The target is a peptidase inhibitor family I36 protein from Actinomycetes: MRNRRMALGLVTSAAAAVALSSAGTAQAAPTGAADANGPSGCNNNVCVYTAYTGSGYQVWAEFDHSSVQDGHLDVWGPGLSRRSSPNGYWPAGHDTQRWSGQGDGQVCAEGWSRYGGQWHSVGLPCVTI

We start from an antibody Fv, its heavy chain (HC) and light chain (LC) each numbered sequentially: VH: EVQLVESGGGLVQPGGSLRLSCATSGFTFSDYWMSWVRQAPGKGLVWIGEVDPDGDITNYTPSLKDQFTISRDNAKNTLYLQMNSLRAEDTAVYYCTRIATGYGGGPLGYLDYWGQGTLVTVSS VL: DIQMTQSPSSLSASVGDRVTITCRASQDIRKKLNWYQQKPGKAPKLLIYYADSLQSGVPSRFSGSGSGTDFTFTISSLQPEDIATYYCQQHEGVLYTFGQGTKLEIK

Folding the sequences together gives this model.
Amino acid sequence: MRNRRMALGLVTSAAAAVALSSAGTAQAAPTGAADANGPSGCNNNVCVYTAYTGSGYQVWAEFDHSSVQDGHLDVWGPGLSRRSSPNGYWPAGHDTQRWSGQGDGQVCAEGWSRYGGQWHSVGLPCVTI
Amino acid sequence: EVQLVESGGGLVQPGGSLRLSCATSGFTFSDYWMSWVRQAPGKGLVWIGEVDPDGDITNYTPSLKDQFTISRDNAKNTLYLQMNSLRAEDTAVYYCTRIATGYGGGPLGYLDYWGQGTLVTVSS
Amino acid sequence: DIQMTQSPSSLSASVGDRVTITCRASQDIRKKLNWYQQKPGKAPKLLIYYADSLQSGVPSRFSGSGSGTDFTFTISSLQPEDIATYYCQQHEGVLYTFGQGTKLEIK
Repeated sequence: MRNRRMALGLVTSAAAAVALSSAGTAQAAPTGAADANGPSGCNNNVCVYTAYTGSGYQVWAEFDHSSVQDGHLDVWGPGLSRRSSPNGYWPAGHDTQRWSGQGDGQVCAEGWSRYGGQWHSVGLPCVTI
Repeated sequence: EVQLVESGGGLVQPGGSLRLSCATSGFTFSDYWMSWVRQAPGKGLVWIGEVDPDGDITNYTPSLKDQFTISRDNAKNTLYLQMNSLRAEDTAVYYCTRIATGYGGGPLGYLDYWGQGTLVTVSS
Repeated sequence: DIQMTQSPSSLSASVGDRVTITCRASQDIRKKLNWYQQKPGKAPKLLIYYADSLQSGVPSRFSGSGSGTDFTFTISSLQPEDIATYYCQQHEGVLYTFGQGTKLEIK
């Protein structure tokens, strides 16, 4: 049985929160209600999903067909800086939380799996909003 | 024991409004996506929408989004459905449902617990 | 918007029969399909999730299979308490939709 609590420690590495914190900068818009599926796509073992809102989009990701024992998923897109899920065990088909962004362009996800003491990218799907 | 208990149903006139409540217990309410589903008498199930654990994200069936608002109060362990501009076709049993939710905070897409439902009747 | 079509709309079967209900999606939904049972006058109950995973506490005579667009729900040996309407539901993307339901009666 895999313990997923360890994953949160890796996601919170403070390097991302240091001098470039979001104080005074425009953030991704708060979520709006979604009422339409957006584009989705898969690359290797990672899928990215979107949904249209009135003011932008929601995005999330999952591992496609193979569970990842120790890993996480990143997403990014227009109006949305890179966001990371918790590290840990991810069964195939389990979704990340949903994040919101605004604007047109590419929305991407990247899946990471840790084995052999190193991080490996296991997919990087992108879709156009 | 997981429990979901709807209340606030009843008779309402066309054009009226009603707020349904769903009191929850037996689980950590703030960890779960929640949803509303309705069923008109003798008809099938219709998904209304969902709200994320923090109450920040809501999503709706498109034909219902202008009429219904889903919200939650995590301090009270309660889910709400605000219904406006009600019409006869909104007559239904309204179910509070829990969406199975993963450790990452994402919805897993299946409705693992259901309340008993509360009847809303819209008639002159 | 993803449409779900169940077949048949209704059926009658005898105790002990194998019962099969199908659900077809209007587009590829991978394995993101669930099955619910609703007994008369009661709330629905989850039986099967992710196409083929049995929910805790559900008898093993219930099973599901399929992926993509075509899905099957099976009761291996029908029991009197299985009188219900059965619904499939998809969750590919943000909008969930249910099939129209299949009403099952005992002869």

All structures and binding outcomes here are computed predictions rather than measurements.

Our first trial changes LC R to L at position 30 and L to K at position 95. Relative to the starting design, our parent sequence, the pair seems to strongly disfavor complex formation. In the parent, LC R30 forms salt bridges with target E62 and D64 and a hydrogen bond with Y49, while LC L95 rests against target D35 and A36. The variant cannot be placed reliably, but leucine could not replace arginine's polar bonds.

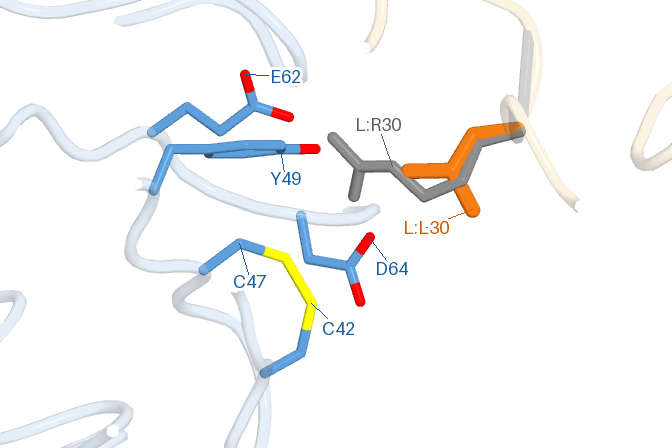
LC R to L at position 30 is overlaid on the parent pose near target Y49, E62 and D64, with the old side chain gray, the new orange and the target blue. Here and below, any dashes link polar atoms that lie close in one sampled model; the text goes by what most predictions agree on, which may be fewer bonds.

Trial two changes HC I to T at position 57 and Y to F at position 103, plus LC R to G at position 30 and K to P at position 32. Carrying these, the binder is predicted to attach less firmly. Both LC positions lose their bonds to target Y49 and E62. The binder sits differently, with HC F103 against target W112 and W119, which apparently does not compensate.

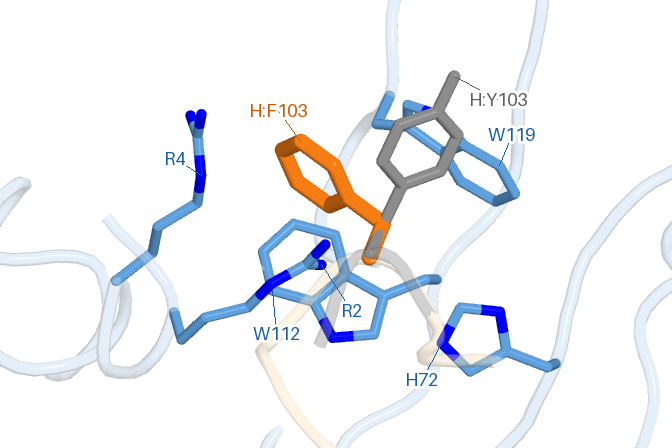
HC Y to F at position 103 appears near target H72, W112 and W119, with the parent overlaid on the new pose.

Trial three changes HC I to D at position 57, N to M at position 59 and P to W at position 107. Predicted association is heavily disfavored relative to the parent sequence. There, HC I57 leans on target R98, and HC N59 hydrogen-bonds to target A34 and Q58. Methionine would forfeit those bonds, but without a trustworthy pose we cannot assign blame.

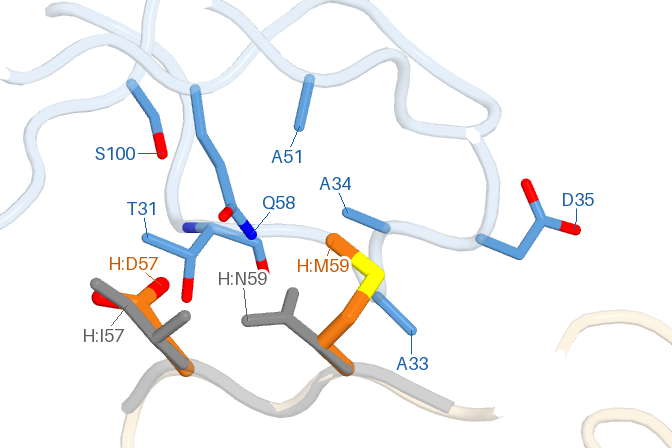
HC N to M at position 59 and I to D at position 57 are overlaid on the parent pose near target A34 and Q58.

Next come HC G to N at position 104, LC G to R at position 93 and LC L to P at position 95. Modeling suggests that the binder loses much of its affinity, and no clear pose emerges. The parent makes backbone hydrogen bonds from HC G104 to target Q97 and from LC L95 to target N37. Replacing glycines and adding proline may distort these loops.

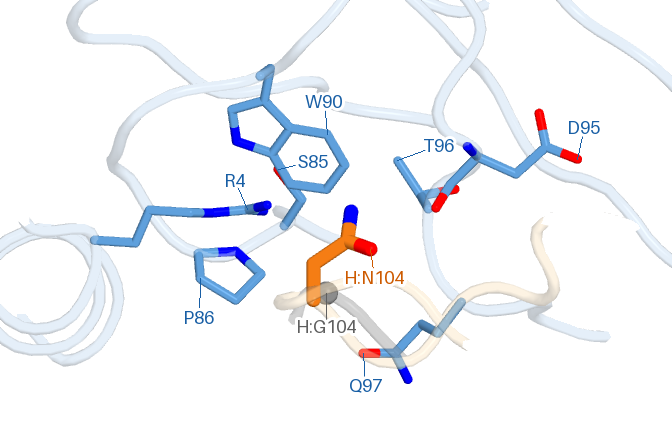
HC G to N at position 104 is overlaid on the parent pose near target P86, W90 and Q97.

Trial five changes LC K to Y at position 32 and V to S at position 94. This variant is predicted to be a far worse binder than the parent sequence. Its placement is uncertain, but tyrosine cannot keep the salt bridge to target E62, and serine offers less nonpolar surface to target A34 and A51.

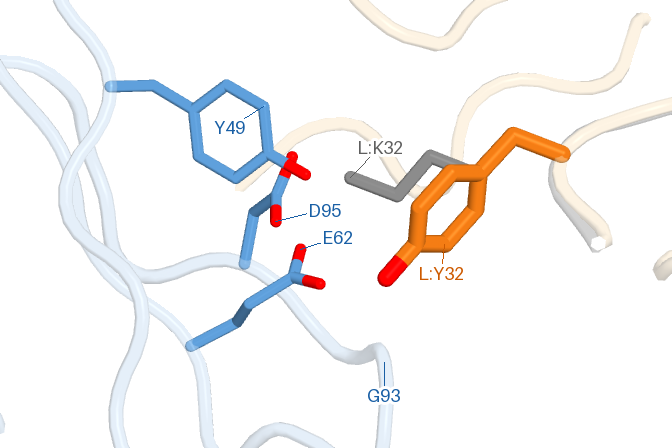
LC K to Y at position 32 is overlaid on the parent pose near target Y49 and E62.

Trial six changes HC T to S at position 58, G to A at position 105 and P to G at position 107. With these, association seems to deteriorate sharply. In the parent, HC T58 bonds to target A34 through its backbone, and the other two only graze the target. The variant has no dependable pose, and the contacts do not explain the loss.

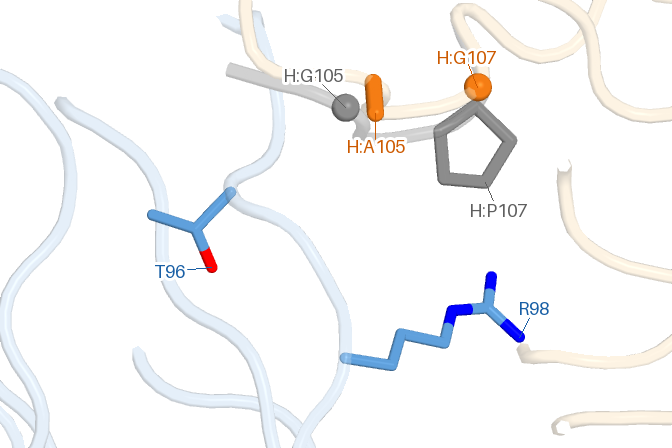
HC P to G at position 107 and G to A at position 105 are overlaid on the parent pose near target T96 and R98.

Now take HC Y to F at position 103 with LC R to Y at position 30. Relative to the parent sequence, they seem to greatly disfavor complex formation, leaving the pose unresolved. HC Y103 has no lasting contact in the parent, so the likelier cause is removing LC R30's charge from beside target E62 and D64.

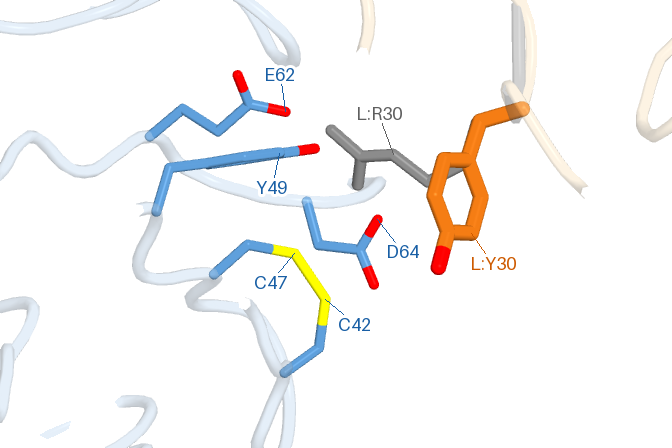
LC R to Y at position 30 is overlaid on the parent pose near target Y49, E62 and D64.

Trial eight changes HC G to T at position 55 and T to V at position 58. Carrying both, the binder is expected to attach more firmly. Yet HC T55 makes no stable contact, and HC V58 merely brushes target A33 and A34, without the old backbone bond. The pose shifts, moving HC I57 from target R98 to A33, but nothing clearly accounts for the gain. This becomes the parent sequence.

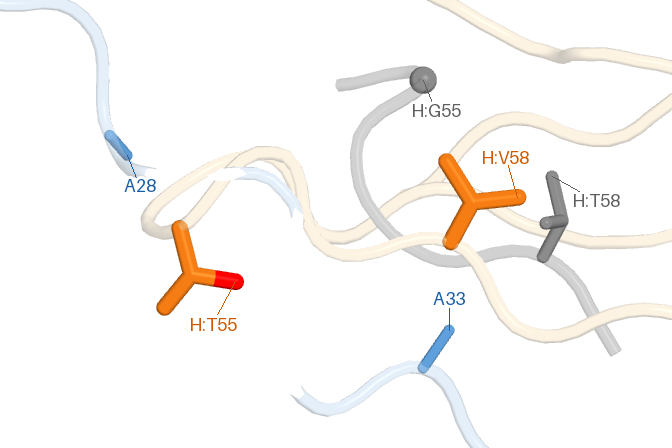
HC T to V at position 58 and G to T at position 55 are shown with target A28 and A33.

Trial nine changes LC E to Y at position 92, G to R at position 93 and V to I at position 94. Predicted association is favored over the parent sequence. In a shifted pose, LC Y92 still lies against target Y49, though without the hydrogen bond. Where glycine hardly reached, LC R93 meets target N37, Y49 and W60 and hydrogen-bonds to G38 and S40. LC I94 adds target A36 and W60. The larger side chains probably fill this surface better, although the same arginine accompanied the loss in trial four. We keep all three mutations.

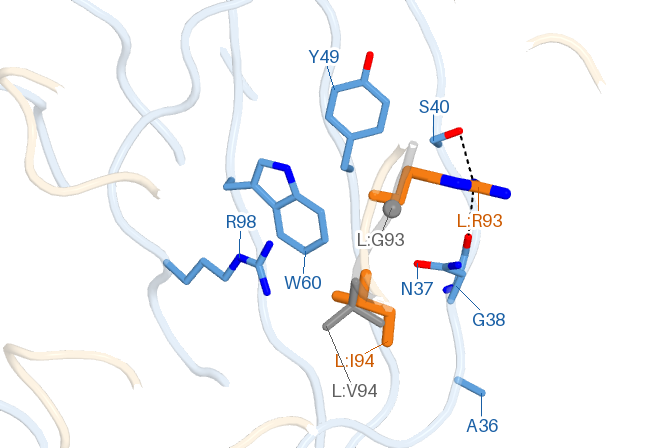
LC V to I at position 94 and G to R at position 93 appear near target N37, S40 and W60, with the parent overlaid on the new pose.

Trial ten changes HC D to W at position 54 and L to Q at position 108. Modeling suggests that the binder retains about the same affinity. The pose shifts and HC position 54 loses a salt bridge to target R5, while HC Q108 stays against target H94 and adds a hydrogen bond to the D95 backbone. These effects may cancel. The parent sequence stays.

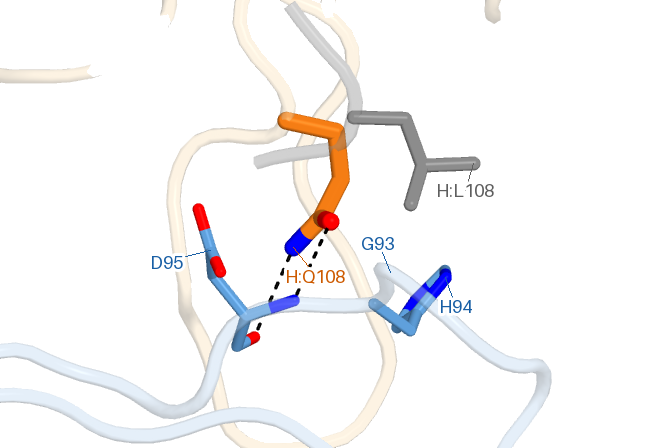
HC L to Q at position 108 is shown with target G93, H94 and D95.

Trial eleven combines HC G to N at position 104 and L to I at position 108 with LC R to G at position 93 and I to A at position 94. The variant is predicted to be a worse binder than the parent sequence. HC N104 settles against target P86 and W90, and HC I108 still meets target H94. But the shortened LC residues surrender their packing around target N37 and W60, plausibly the main cost.

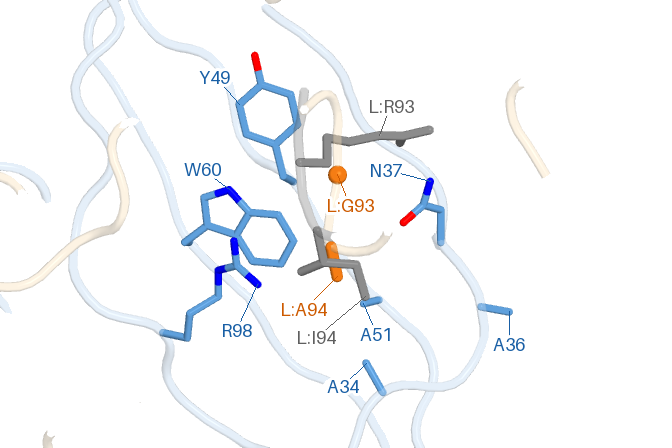
LC I to A at position 94 and R to G at position 93 are shown with target N37, Y49 and W60.

Trial twelve combines HC Y to P at position 103 and P to R at position 107 with LC Y to F at position 92 and L to R at position 95. With these, association seems to improve. LC R95 hydrogen-bonds to the target D35 backbone, where leucine had lost contact, and LC F92 covers target Y49 without needing a hydroxyl. HC P103 keeps target P86 but releases N87 and W90, while HC R107 sits near the like-charged target R98, which loses its salt bridge to HC E50. The LC gains may outweigh these apparent costs. All four mutations carry forward.

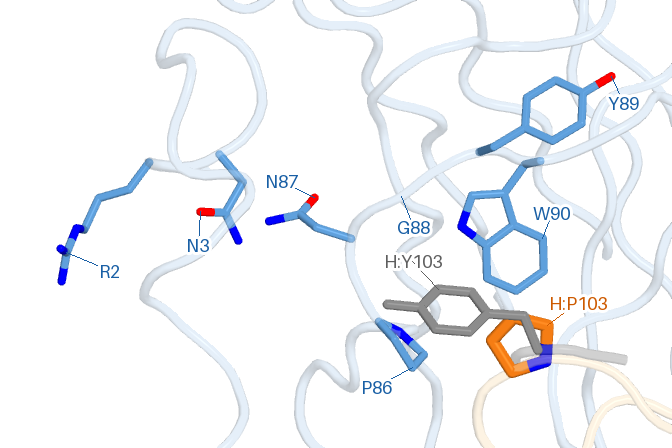
HC Y to P at position 103 is shown with target P86, N87 and W90.

Trial thirteen changes HC W to Q at position 33 and D to T at position 54, plus LC I to V at position 94. Relative to the parent sequence, these seem to disfavor complex formation. HC position 33 no longer rests on target R98, and LC V94 gives up target A36 and N37 while picking up A51. Lost packing may matter more than the returning salt bridge between HC E50 and target R98.

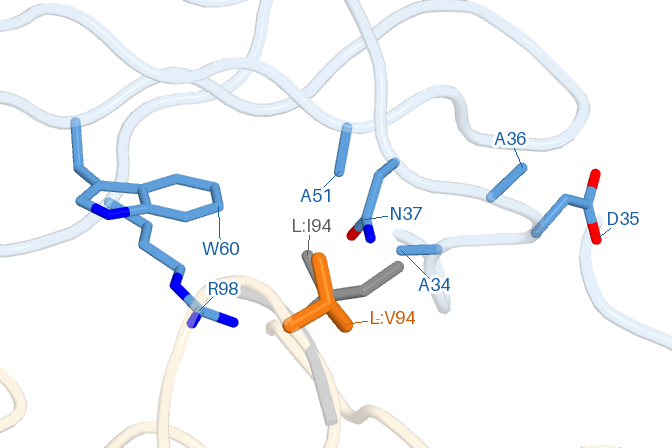
LC I to V at position 94 is shown with target A36, N37, A51 and W60.

Trial fourteen changes HC N to S at position 59, LC F to Q at position 92 and LC I to P at position 94. Carrying these, the binder is predicted to attach far less firmly. LC Q92 trades ring packing on target Y49 for a hydrogen bond, and LC P94 offers only a backbone bond to target N37. The pose shifts, and LC R93 loses its bonds to target S40 and R98. Nonpolar bulk may be what seats this loop.

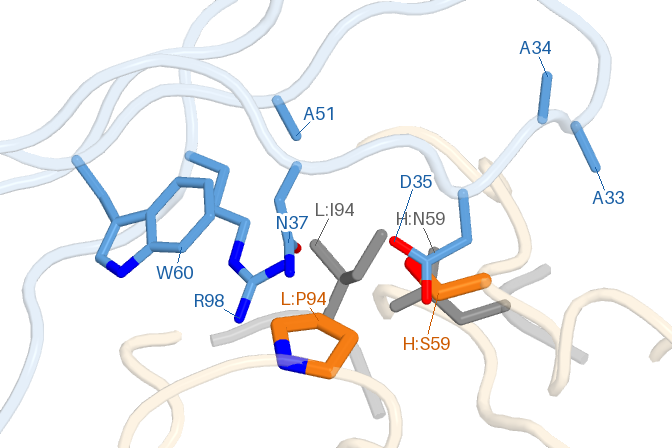
LC I to P at position 94 and HC N to S at position 59 are shown with target A34, N37 and W60.

Trial fifteen changes HC T to V at position 55, N to Q at position 59 and L to V at position 108, plus LC I to V at position 94. Predicted association is disfavored relative to the parent sequence. HC Q59 gains packing on target A34, and HC V108 keeps target H94. LC V94 again loses target A36 and N37, suggesting that isoleucine's extra carbon matters, though no trial isolates it.

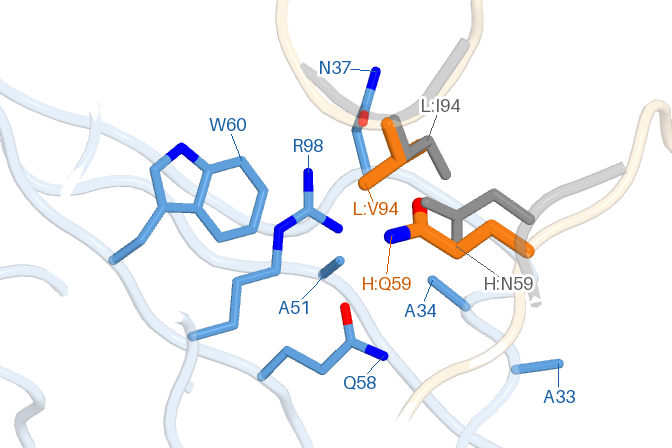
LC I to V at position 94 and HC N to Q at position 59 are shown with target A34, N37 and W60.

The best design is therefore that of trial twelve, predicted to bind far better than our start: VH: EVQLVESGGGLVQPGGSLRLSCATSGFTFSDYWMSWVRQAPGKGLVWIGEVDPDTDIVNYTPSLKDQFTISRDNAKNTLYLQMNSLRAEDTAVYYCTRIATGPGGGRLGYLDYWGQGTLVTVSS VL: DIQMTQSPSSLSASVGDRVTITCRASQDIRKKLNWYQQKPGKAPKLLIYYADSLQSGVPSRFSGSGSGTDFTFTISSLQPEDIATYYCQQHFRIRYTFGQGTKLEIK

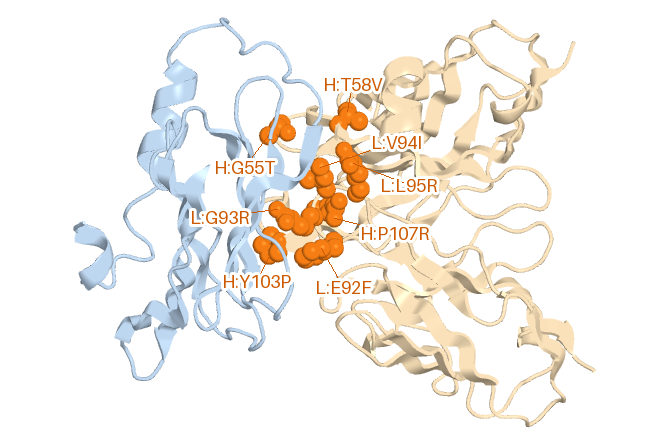
The final complex shows the target in pale blue and the binder in pale orange, with mutated side chains as orange spheres.

So what does this target want? The predictions favor positive side chains at LC 30 and 32, facing target E62, D64 and D95. They favor an aromatic ring at LC 92 against target Y49, arginines at LC 93 and 95 to hydrogen-bond with the target backbone, and isoleucine at LC 94 against target A34, A36, N37 and W60. Support comes from HC W33 on target R98, HC K65 pairing with target D35, and HC L108 on target H94, where glutamine may also serve. Because mutations always came in groups, these preferences are inferences. The predictions argue against removing those LC charges, shrinking LC 93 or 94, or giving up the rings at LC 92 and HC 33.